The target was the DUF1320 domain-containing protein from Moraxellaceae.

Target sequence: MSTYATIESMITRFGKEDLVEITDTEVPYTGEINESKLQAAIVSANSEVDAYLAKQMNVPTVLGSPFVQMMACDVARYHVALGNARVSERDEKRYDLAVKNLKAVNDGKIGIGASTNEVNAAPSINLAQMTSGRPSVFGNGLY

Starting minibinder: SLEQDVELLIFMIEVMVLGDPEGFEEEGKELIEKLRKGEATDEELESFLDAFEKISPDRGFVEEAREVIEAIKRARQ

Here is the predicted structure of the unmutated complex.
């Protein structure tokens, strides 16, 4: 299982105070991040991201991309909100954008690392190499 | 590819706008519109990168954005 979101990356993206607010929701309050709750949401989010990126599962530069990691963090936050039964409109917008982006990555429409470097060497797509790097079916190493 | 790199950059900007609407909303939306029209200049991309570096705590994401912007600039030449 790939490790997209982590507790550390969630803290970087949202800040500790925000994460305390959304995870420390049951009395008695501790004033700290509820790591069990957050980690459960992270596990669910990483599993969901794996499903969206099925076409890219053997492309390490895509799976390790900071952009993908950030989208996984937004998915994880959605899972926390869902567990609280308090999904805000902003939570849904972040989630919808993350899913849209991950699907675009999976379809090769977004040029993360491997596609900008490897597709650029594709010999049969001259015009695409100059103005567009649309991935070929073999964009991850045939060329 | 140019098209893929432009799409990634647009999505990165959308993420920043949604995450920091008070600090980035107007400039981000304007740049997205210019990117969609093919009208974003190299200077505008560099200005975005400067702003991005100042407000993003994620160094890996900043480096990825820099690489995408460099790829776009290279493809335009």
């Amino acid at each position: 299982m790939s490790t997209y979101a982590t507790i550390e990356s969630m803290i970087t993206r949202f800040g500790k105070e925000d994460l305390v607010e959304i995870t420390d929701t049951e009395v008695p309050y501790t004033g700290e991040i509820n790591e069990s709750k957050l980690q459960a949401a992270i596990v669910s989010a990483n599993s969901e991201v794996d499903a969206y990126l099925a076409k890219q599962m053997n492309v390490p530069t895509v799976l390790g991309s900071p952009f993908v990691q950030m989208m996984a963090c937004d998915v994880a936050r959605y899972h926390v909100a869902l567990g609280n039964a308090r999904v805000s409109e902003r939570d849904e917008k972040r989630y919808d954008l993350a899913v849209k982006n991950l699907k675009a990555v999976n379809d090769g429409k977004i040029g993360i690392g491997a596609s900008t470097n490897e597709v650029n060497a594709a010999p049969s797509i001259n015009l695409a190499q100059m103005t567009s790097g649309r991935p070929s079916v073999f964009g991850n190493g045939l060329y | 590819s140019l098209e893929q790199d432009v799409e990634l950059l647009i999505f990165m900007i959308e993420v920043m706008v949604l995450g920091d609407p008070e600090g980035f909303e107007e400039e981000g939306k304007e740049l997205i519109e210019k990117l969609r029209k093919g009208e974003a200049t190299d200077e505008e991309l560099e200005s975005f990168l400067d702003a991005f570096e100042k407000i993003s705590p994620d160094r890996g994401f900043v480096e990825e954005a820099r690489e995408v912007i460099e790829a776009i600039k290279r493809a335009r030449q």

All structures and binding outcomes here were computed, with no affinity measurements behind them.

The first variant changed binder glutamine 4 to arginine. In helix 1, the glutamine had hydrogen-bonded to the backbone of target Gly108 and rested against Ile110, while its main chain bonded to Gly111. Predicted binding was reduced, and the starting design remained the running best. The variant could not be placed reliably on the target, perhaps because long, charged arginine fitted this loop poorly.

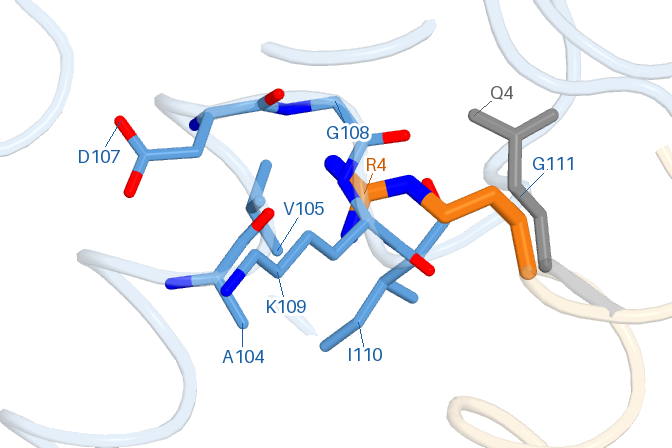
Glutamine 4 to arginine, overlaid on the earlier pose, with the old side chain gray, the new one orange and target residues, including Gly108, Ile110 and Gly111, blue. Only one of the repeated predictions is pictured each time, with dashes for its possible hydrogen bonds; the description keeps to bonds found in a majority of the models.

Further along helix 1, a mutation took glycine 19 to aspartate. The glycine had made no consistent target contact. This variant was a better predicted binder and became the running best. Asp19 formed a salt bridge with target Arg13 and a backbone hydrogen bond to Arg90, although binder Phe11 lost contact with target Phe67. The added carboxylate probably suited this arginine-rich patch.

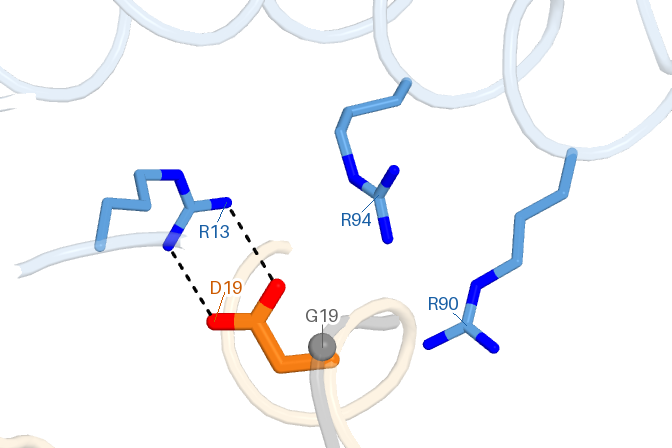
Glycine 19 to aspartate, with target Arg13, Arg90 and Arg94.

With Asp19 carried forward, the next mutation was aspartate 5 to asparagine, at a helix 1 position that had only grazed target Gly111. The variant was inferior by the score and was dropped. Asn5 brushed target Ser115 and the binder shifted, its Phe11 trading target Lys100 and Ala104 for Phe67 and Met70. The faint contacts at position 5 did not explain the result.

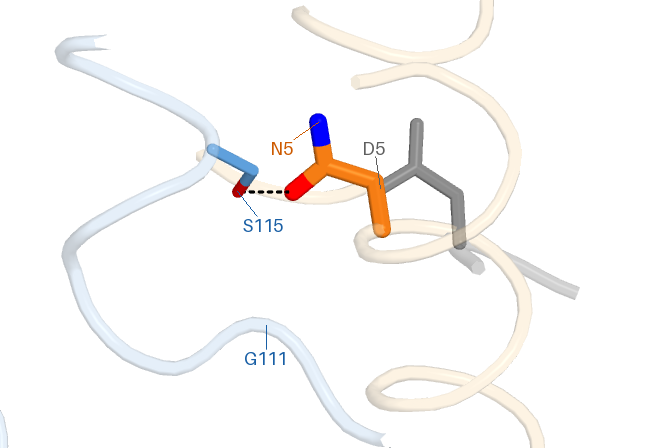
Aspartate 5 to asparagine, with target Gly111 and Ser115.

In helix 4, a variant changed glutamate 64 to isoleucine. The glutamate had lain against target Pro66 and hydrogen-bonded to Ser65 and the backbone of Phe67. Predicted binding was greatly reduced, so Glu64 stayed. No dependable pose emerged. An isoleucine side chain cannot form hydrogen bonds, so the mutation probably removed a polar anchor at the start of a target helix.

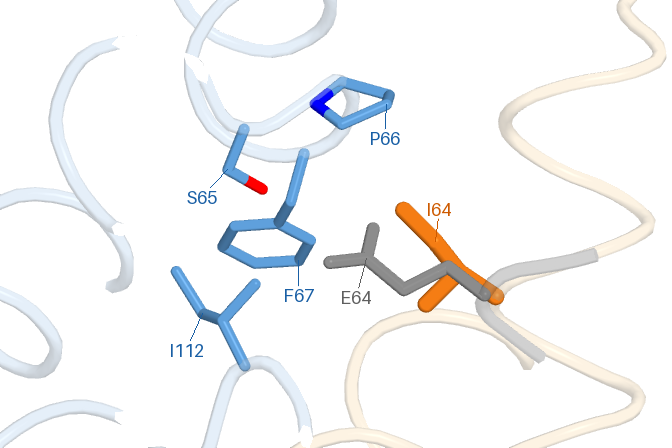
Glutamate 64 to isoleucine, with target Ser65, Pro66, Phe67 and Ile112.

The mutation of proline 57 to leucine altered a binder loop residue that had rested on target Thr12. It gave a poorer predicted binder and was not kept. Leu57 scarcely reached Thr12, while binder Phe11 left target Lys100, Ala104 and Ile110 for Phe67, Met70 and Met71. A larger hydrophobic residue in the loop may have disturbed how the binder sat.

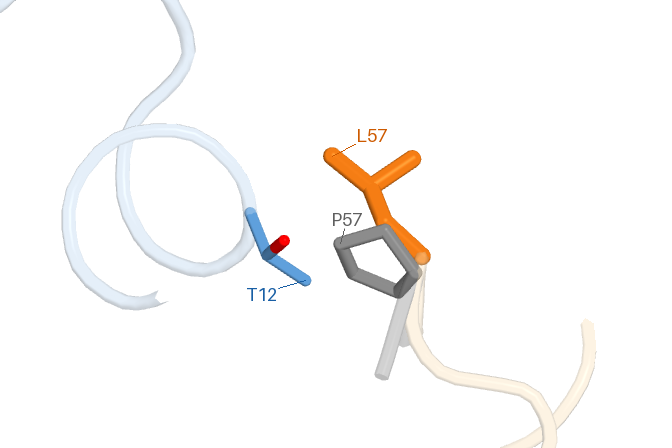
Proline 57 to leucine, with target Thr12.

One variant combined aspartate 5 to serine, aspartate 19 to tyrosine and glutamate 64 to tryptophan. On the target, Asp5 had grazed Gly111, Asp19 had bonded to Arg13 and Arg90, and Glu64 had engaged Ser65 through Phe67. The combination was far inferior by the score and was discarded. Its placement was uncertain. Replacing two interacting carboxylates with bulky aromatics was a plausible cause, though no single mutation could be blamed.

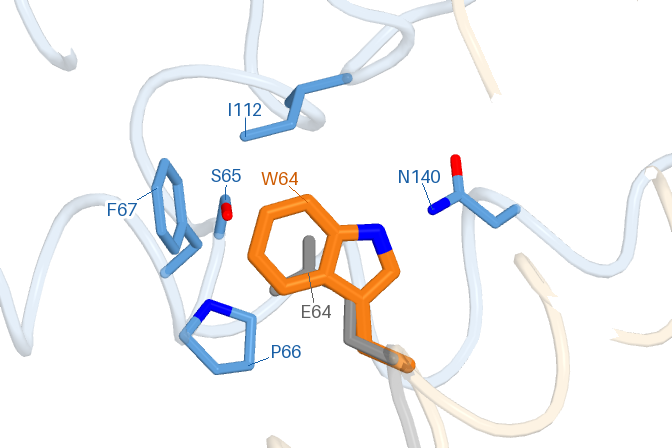
Glutamate 64 to tryptophan, overlaid on the earlier pose, with target Ser65, Pro66 and Phe67.

Next came phenylalanine 11 to alanine, in the middle of helix 1, where the ring had pressed against target Lys100, Asn101, Ala104 and Ile110. Predicted binding was greatly improved, and Ala11 joined Asp19 in the running best. The alanine sat against target Phe67, while binder Gln4 gained packing with target Gly111, and binder Asp58 with target Met70. Despite its many contacts, the ring had probably crowded the interface, and a methyl group let the surrounding residues settle.

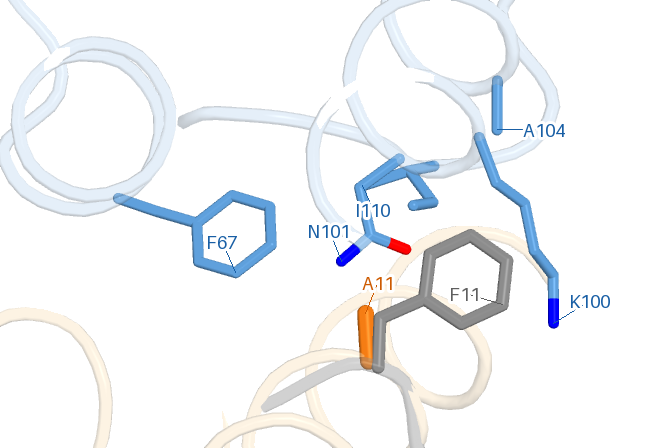
Phenylalanine 11 to alanine, with target Phe67, Lys100, Asn101, Ala104 and Ile110.

Leucine 8 to lysine, in helix 1, was then combined with glycine 60 to lysine and phenylalanine 61 to serine, in helix 4. On the target, Leu8 had contacted Phe67, Ile110 and Ile112, Gly60 had brushed Pro66, and Phe61 had covered Phe67 and Met70. This poorer predicted binder was set aside. Lys8 kept target Ile110 and hydrogen-bonded to the Gly111 backbone, and Lys60 leaned on target Pro66, which Ser61 hardly reached. The new contacts apparently failed to make up for the hydrophobic packing lost around Phe67.

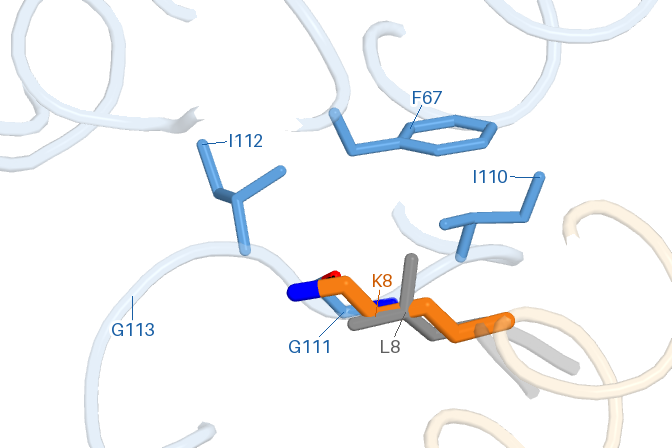
Leucine 8 to lysine, with target Phe67, Ile110, Gly111 and Ile112.

Another variant carried phenylalanine 48 to alanine in helix 3, proline 57 to serine in the loop and arginine 76 to alanine in helix 4. Only the proline had consistently touched the target, at Thr12. Superior by the score, this variant became the running best. Ser57 only skimmed Thr12, but binder Val15 gained contact with target Leu97, and binder Met16 with target Met70. Helix 1 may have seated better through an indirect effect, which could not be assigned to any one mutation.

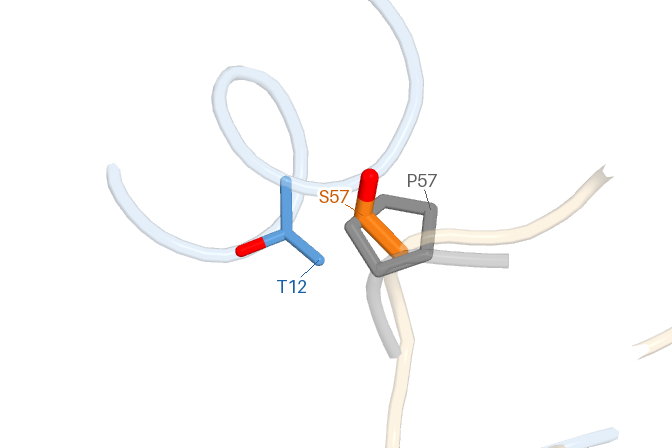
Proline 57 to serine beside target Thr12, with the earlier binder overlaid on the new pose.

On that background, phenylalanine 61 to tyrosine added a hydroxyl to the ring lying against target Phe67 and Met70. Predicted binding was essentially unchanged, and Phe61 was retained. Although the binder shifted, Tyr61 kept both partners, suggesting that either aromatic ring could serve.

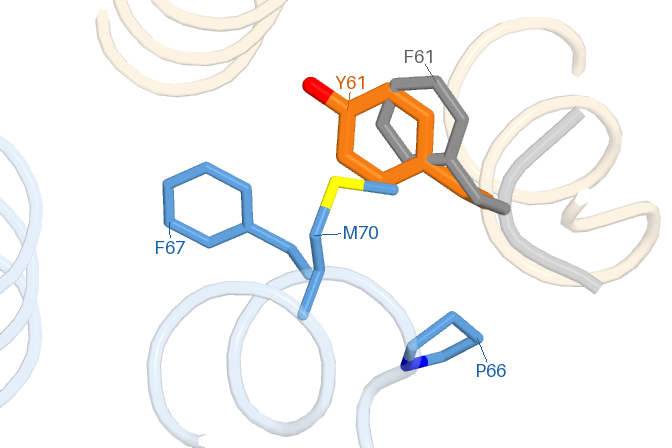
Phenylalanine 61 to tyrosine, with target Pro66, Phe67 and Met70.

The mutation of alanine 76 to leucine affected a helix 4 position with no lasting target contact. The variant was comparable by the score and was not adopted. Leu76 also found no steady partner, which probably explained its small effect. A salt bridge that binder Asp19 had by then formed with target Arg94 disappeared without evident cost.

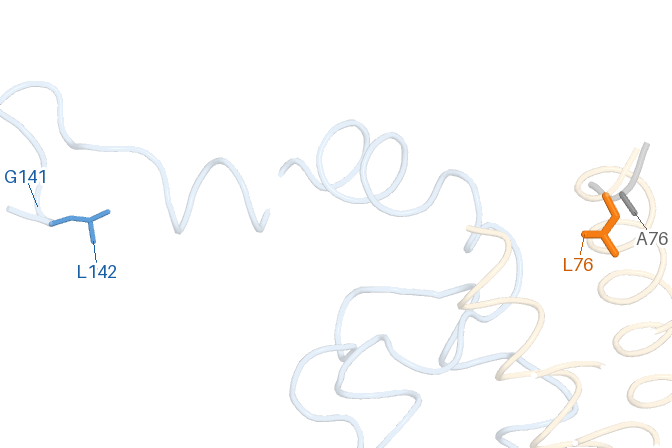
Alanine 76 to leucine, with target Gly141 and Leu142.

Leucine 2 to isoleucine and glutamine 4 to histidine, both in helix 1, came together with alanine 76 to valine. Only Gln4 had engaged the target, at Gly108 and Gly111. The result was a similar predicted binder, so the running best stood. His4 preserved both hydrogen bonds and lay against target Lys109, while binder Val15 reached target Phe67. Histidine seemed able to fill the role of glutamine where arginine had not.

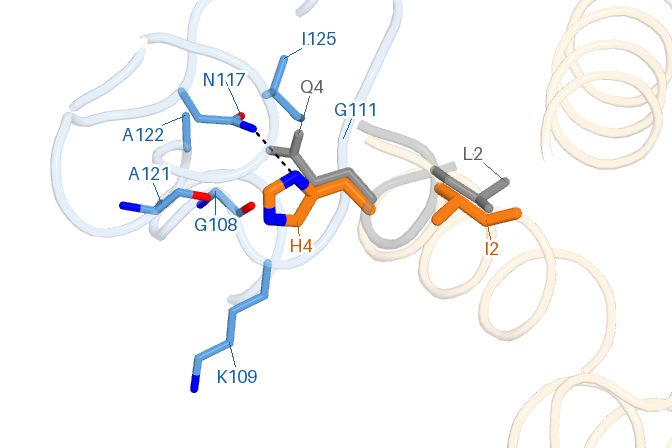
Glutamine 4 to histidine and leucine 2 to isoleucine, with target residues including Gly108, Lys109 and Gly111.

Changing leucine 8 to alanine shortened the side chain that had met target Phe67, Ile110 and Ile112. Predicted binding stayed about level, and Leu8 was kept. Ala8 only brushed target Ile110 through Ile112, but binder Val15 gained contact with target Phe67, possibly compensating. A large side chain here appeared dispensable.

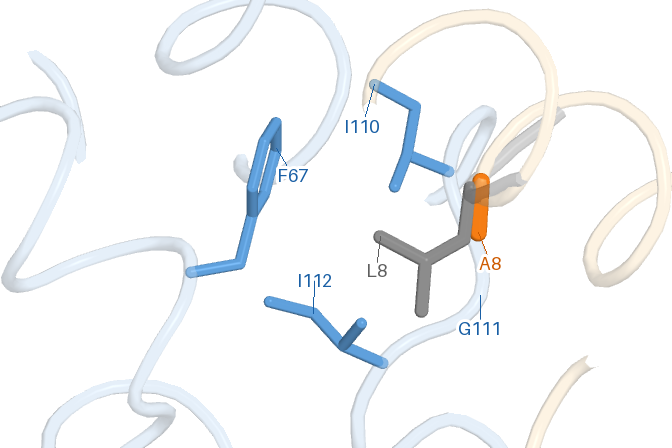
Leucine 8 to alanine, with target Phe67, Ile110, Gly111 and Ile112.

One helical turn along, methionine 12 to glutamine replaced another binder residue resting on target Phe67. By the score the two designs were about equal, and Met12 stayed. Gln12 maintained the contact, so similar length may have mattered more than hydrophobicity.

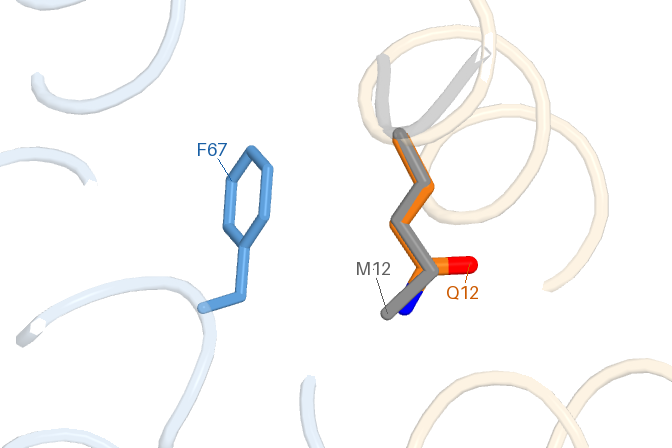
Methionine 12 to glutamine, with target Phe67.

A further variant joined leucine 35 to proline in helix 2, phenylalanine 61 to leucine and, at the C terminus, glutamine 77 to isoleucine. Only Phe61 had steadily contacted the target, at Phe67 and Met70. This was a far poorer predicted binder and was rejected. Leu61 kept both partners and added Pro66, but binder Met16 and Asp58 lost target Met70, Asp19 lost target Arg94, and binder Arg36 approached the like-charged target Lys109. Proline, lacking a backbone amide hydrogen, may have distorted helix 2, although its effect was not isolated.

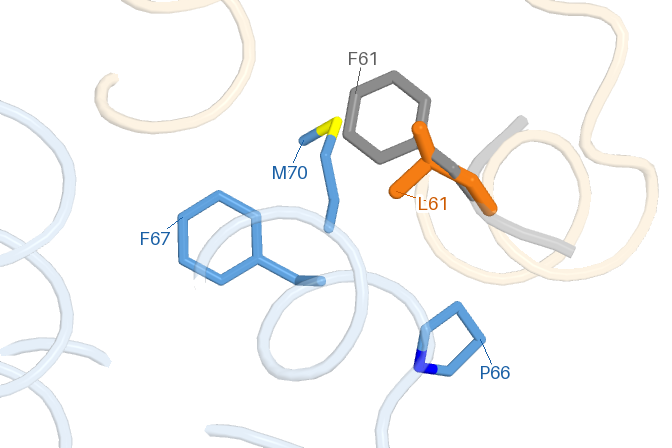
Phenylalanine 61 to leucine, with target Pro66, Phe67 and Met70.

Glutamate 14 to lysine reversed a charge in helix 1. The glutamate had touched target Leu97 and formed a salt bridge with Lys100. Predicted binding was little changed, and Glu14 remained. Lys14 still lay against Leu97 despite the positive charge nearby, suggesting that the salt bridge had contributed little.

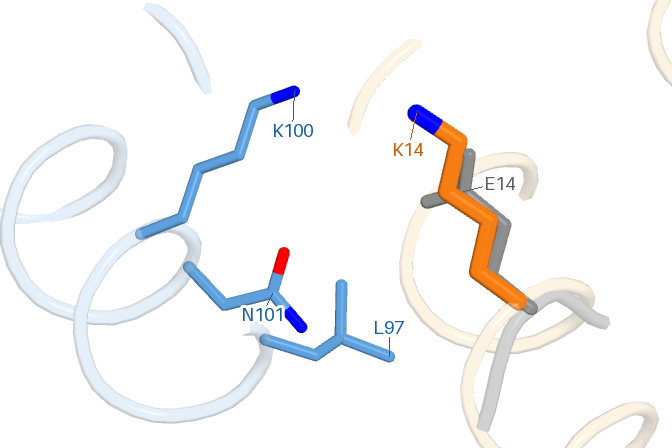
Glutamate 14 to lysine, with target Leu97, Lys100 and Asn101.

Glutamate 7 to tryptophan, in helix 1, was tested with alanine 11 to methionine and glutamate 64 to methionine. On the target, Glu7 had contacted Lys109 and Ile110, Ala11 had met Phe67, and Glu64 had hydrogen-bonded to Ser65 and Phe67. Predicted binding was reduced, leaving the running best in place. Trp7 hardly touched those partners, Met11 extended to target Asn101, Ala104 and Ile110, and Met64 met target Pro66, Phe67 and Ile112 without hydrogen bonds. Binder Val15, Met16 and Leu18 each lost some packing. Renewed crowding at position 11 and the missing anchor at 64 were likely contributors, given the earlier single mutations.

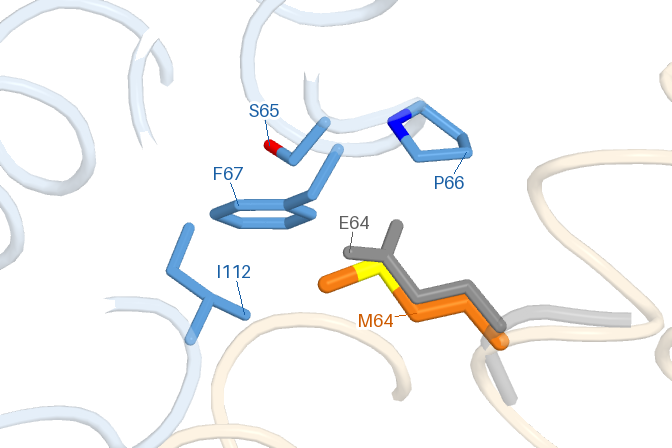
Glutamate 64 to methionine, with target Ser65, Pro66, Phe67 and Ile112.

The best design overall carried glycine 19 to aspartate, phenylalanine 11 to alanine, phenylalanine 48 to alanine, proline 57 to serine and arginine 76 to alanine. It was a far better predicted binder than the start, with a confidently modelled interface.

Final sequence: SLEQDVELLIAMIEVMVLDDPEGFEEEGKELIEKLRKGEATDEELESALDAFEKISSDRGFVEEAREVIEAIKRAAQ

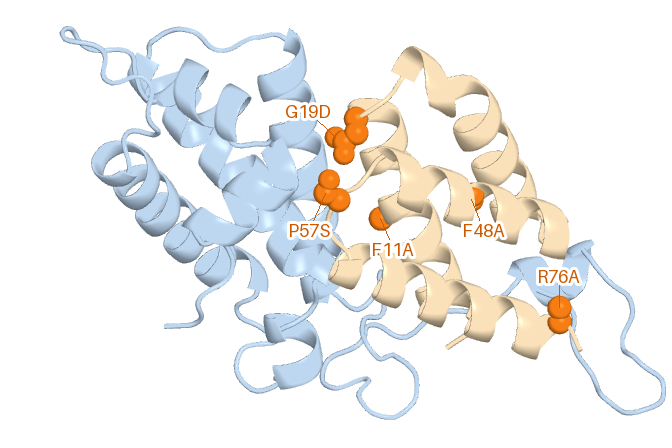
The final complex, with the target pale blue, the binder pale orange and side chains that differ from the start as orange spheres.

The predictions favored a binder that laid helices 1 and 4 around target Phe67 and Met70, with a small residue at binder position 11 and phenylalanine or tyrosine at 61. Binder Val15, Met16 and Leu18 spread hydrophobic contact across target Met70, Met71 and Leu97. Polar anchors framed this patch: glutamine or histidine at 4 for the target loop at Gly108, aspartate at 19 for the target arginines, and glutamate at 64 for target Ser65 and the Phe67 backbone. Binder positions 8, 12, 14 and 76 tolerated some change. The predictions argued against bulk at 11, hydrophobic residues at 64, arginine at 4, asparagine at 5 and leucine at 57. Less certainly, they disfavored a proline within helix 2, or polar residues at both 8 and 61.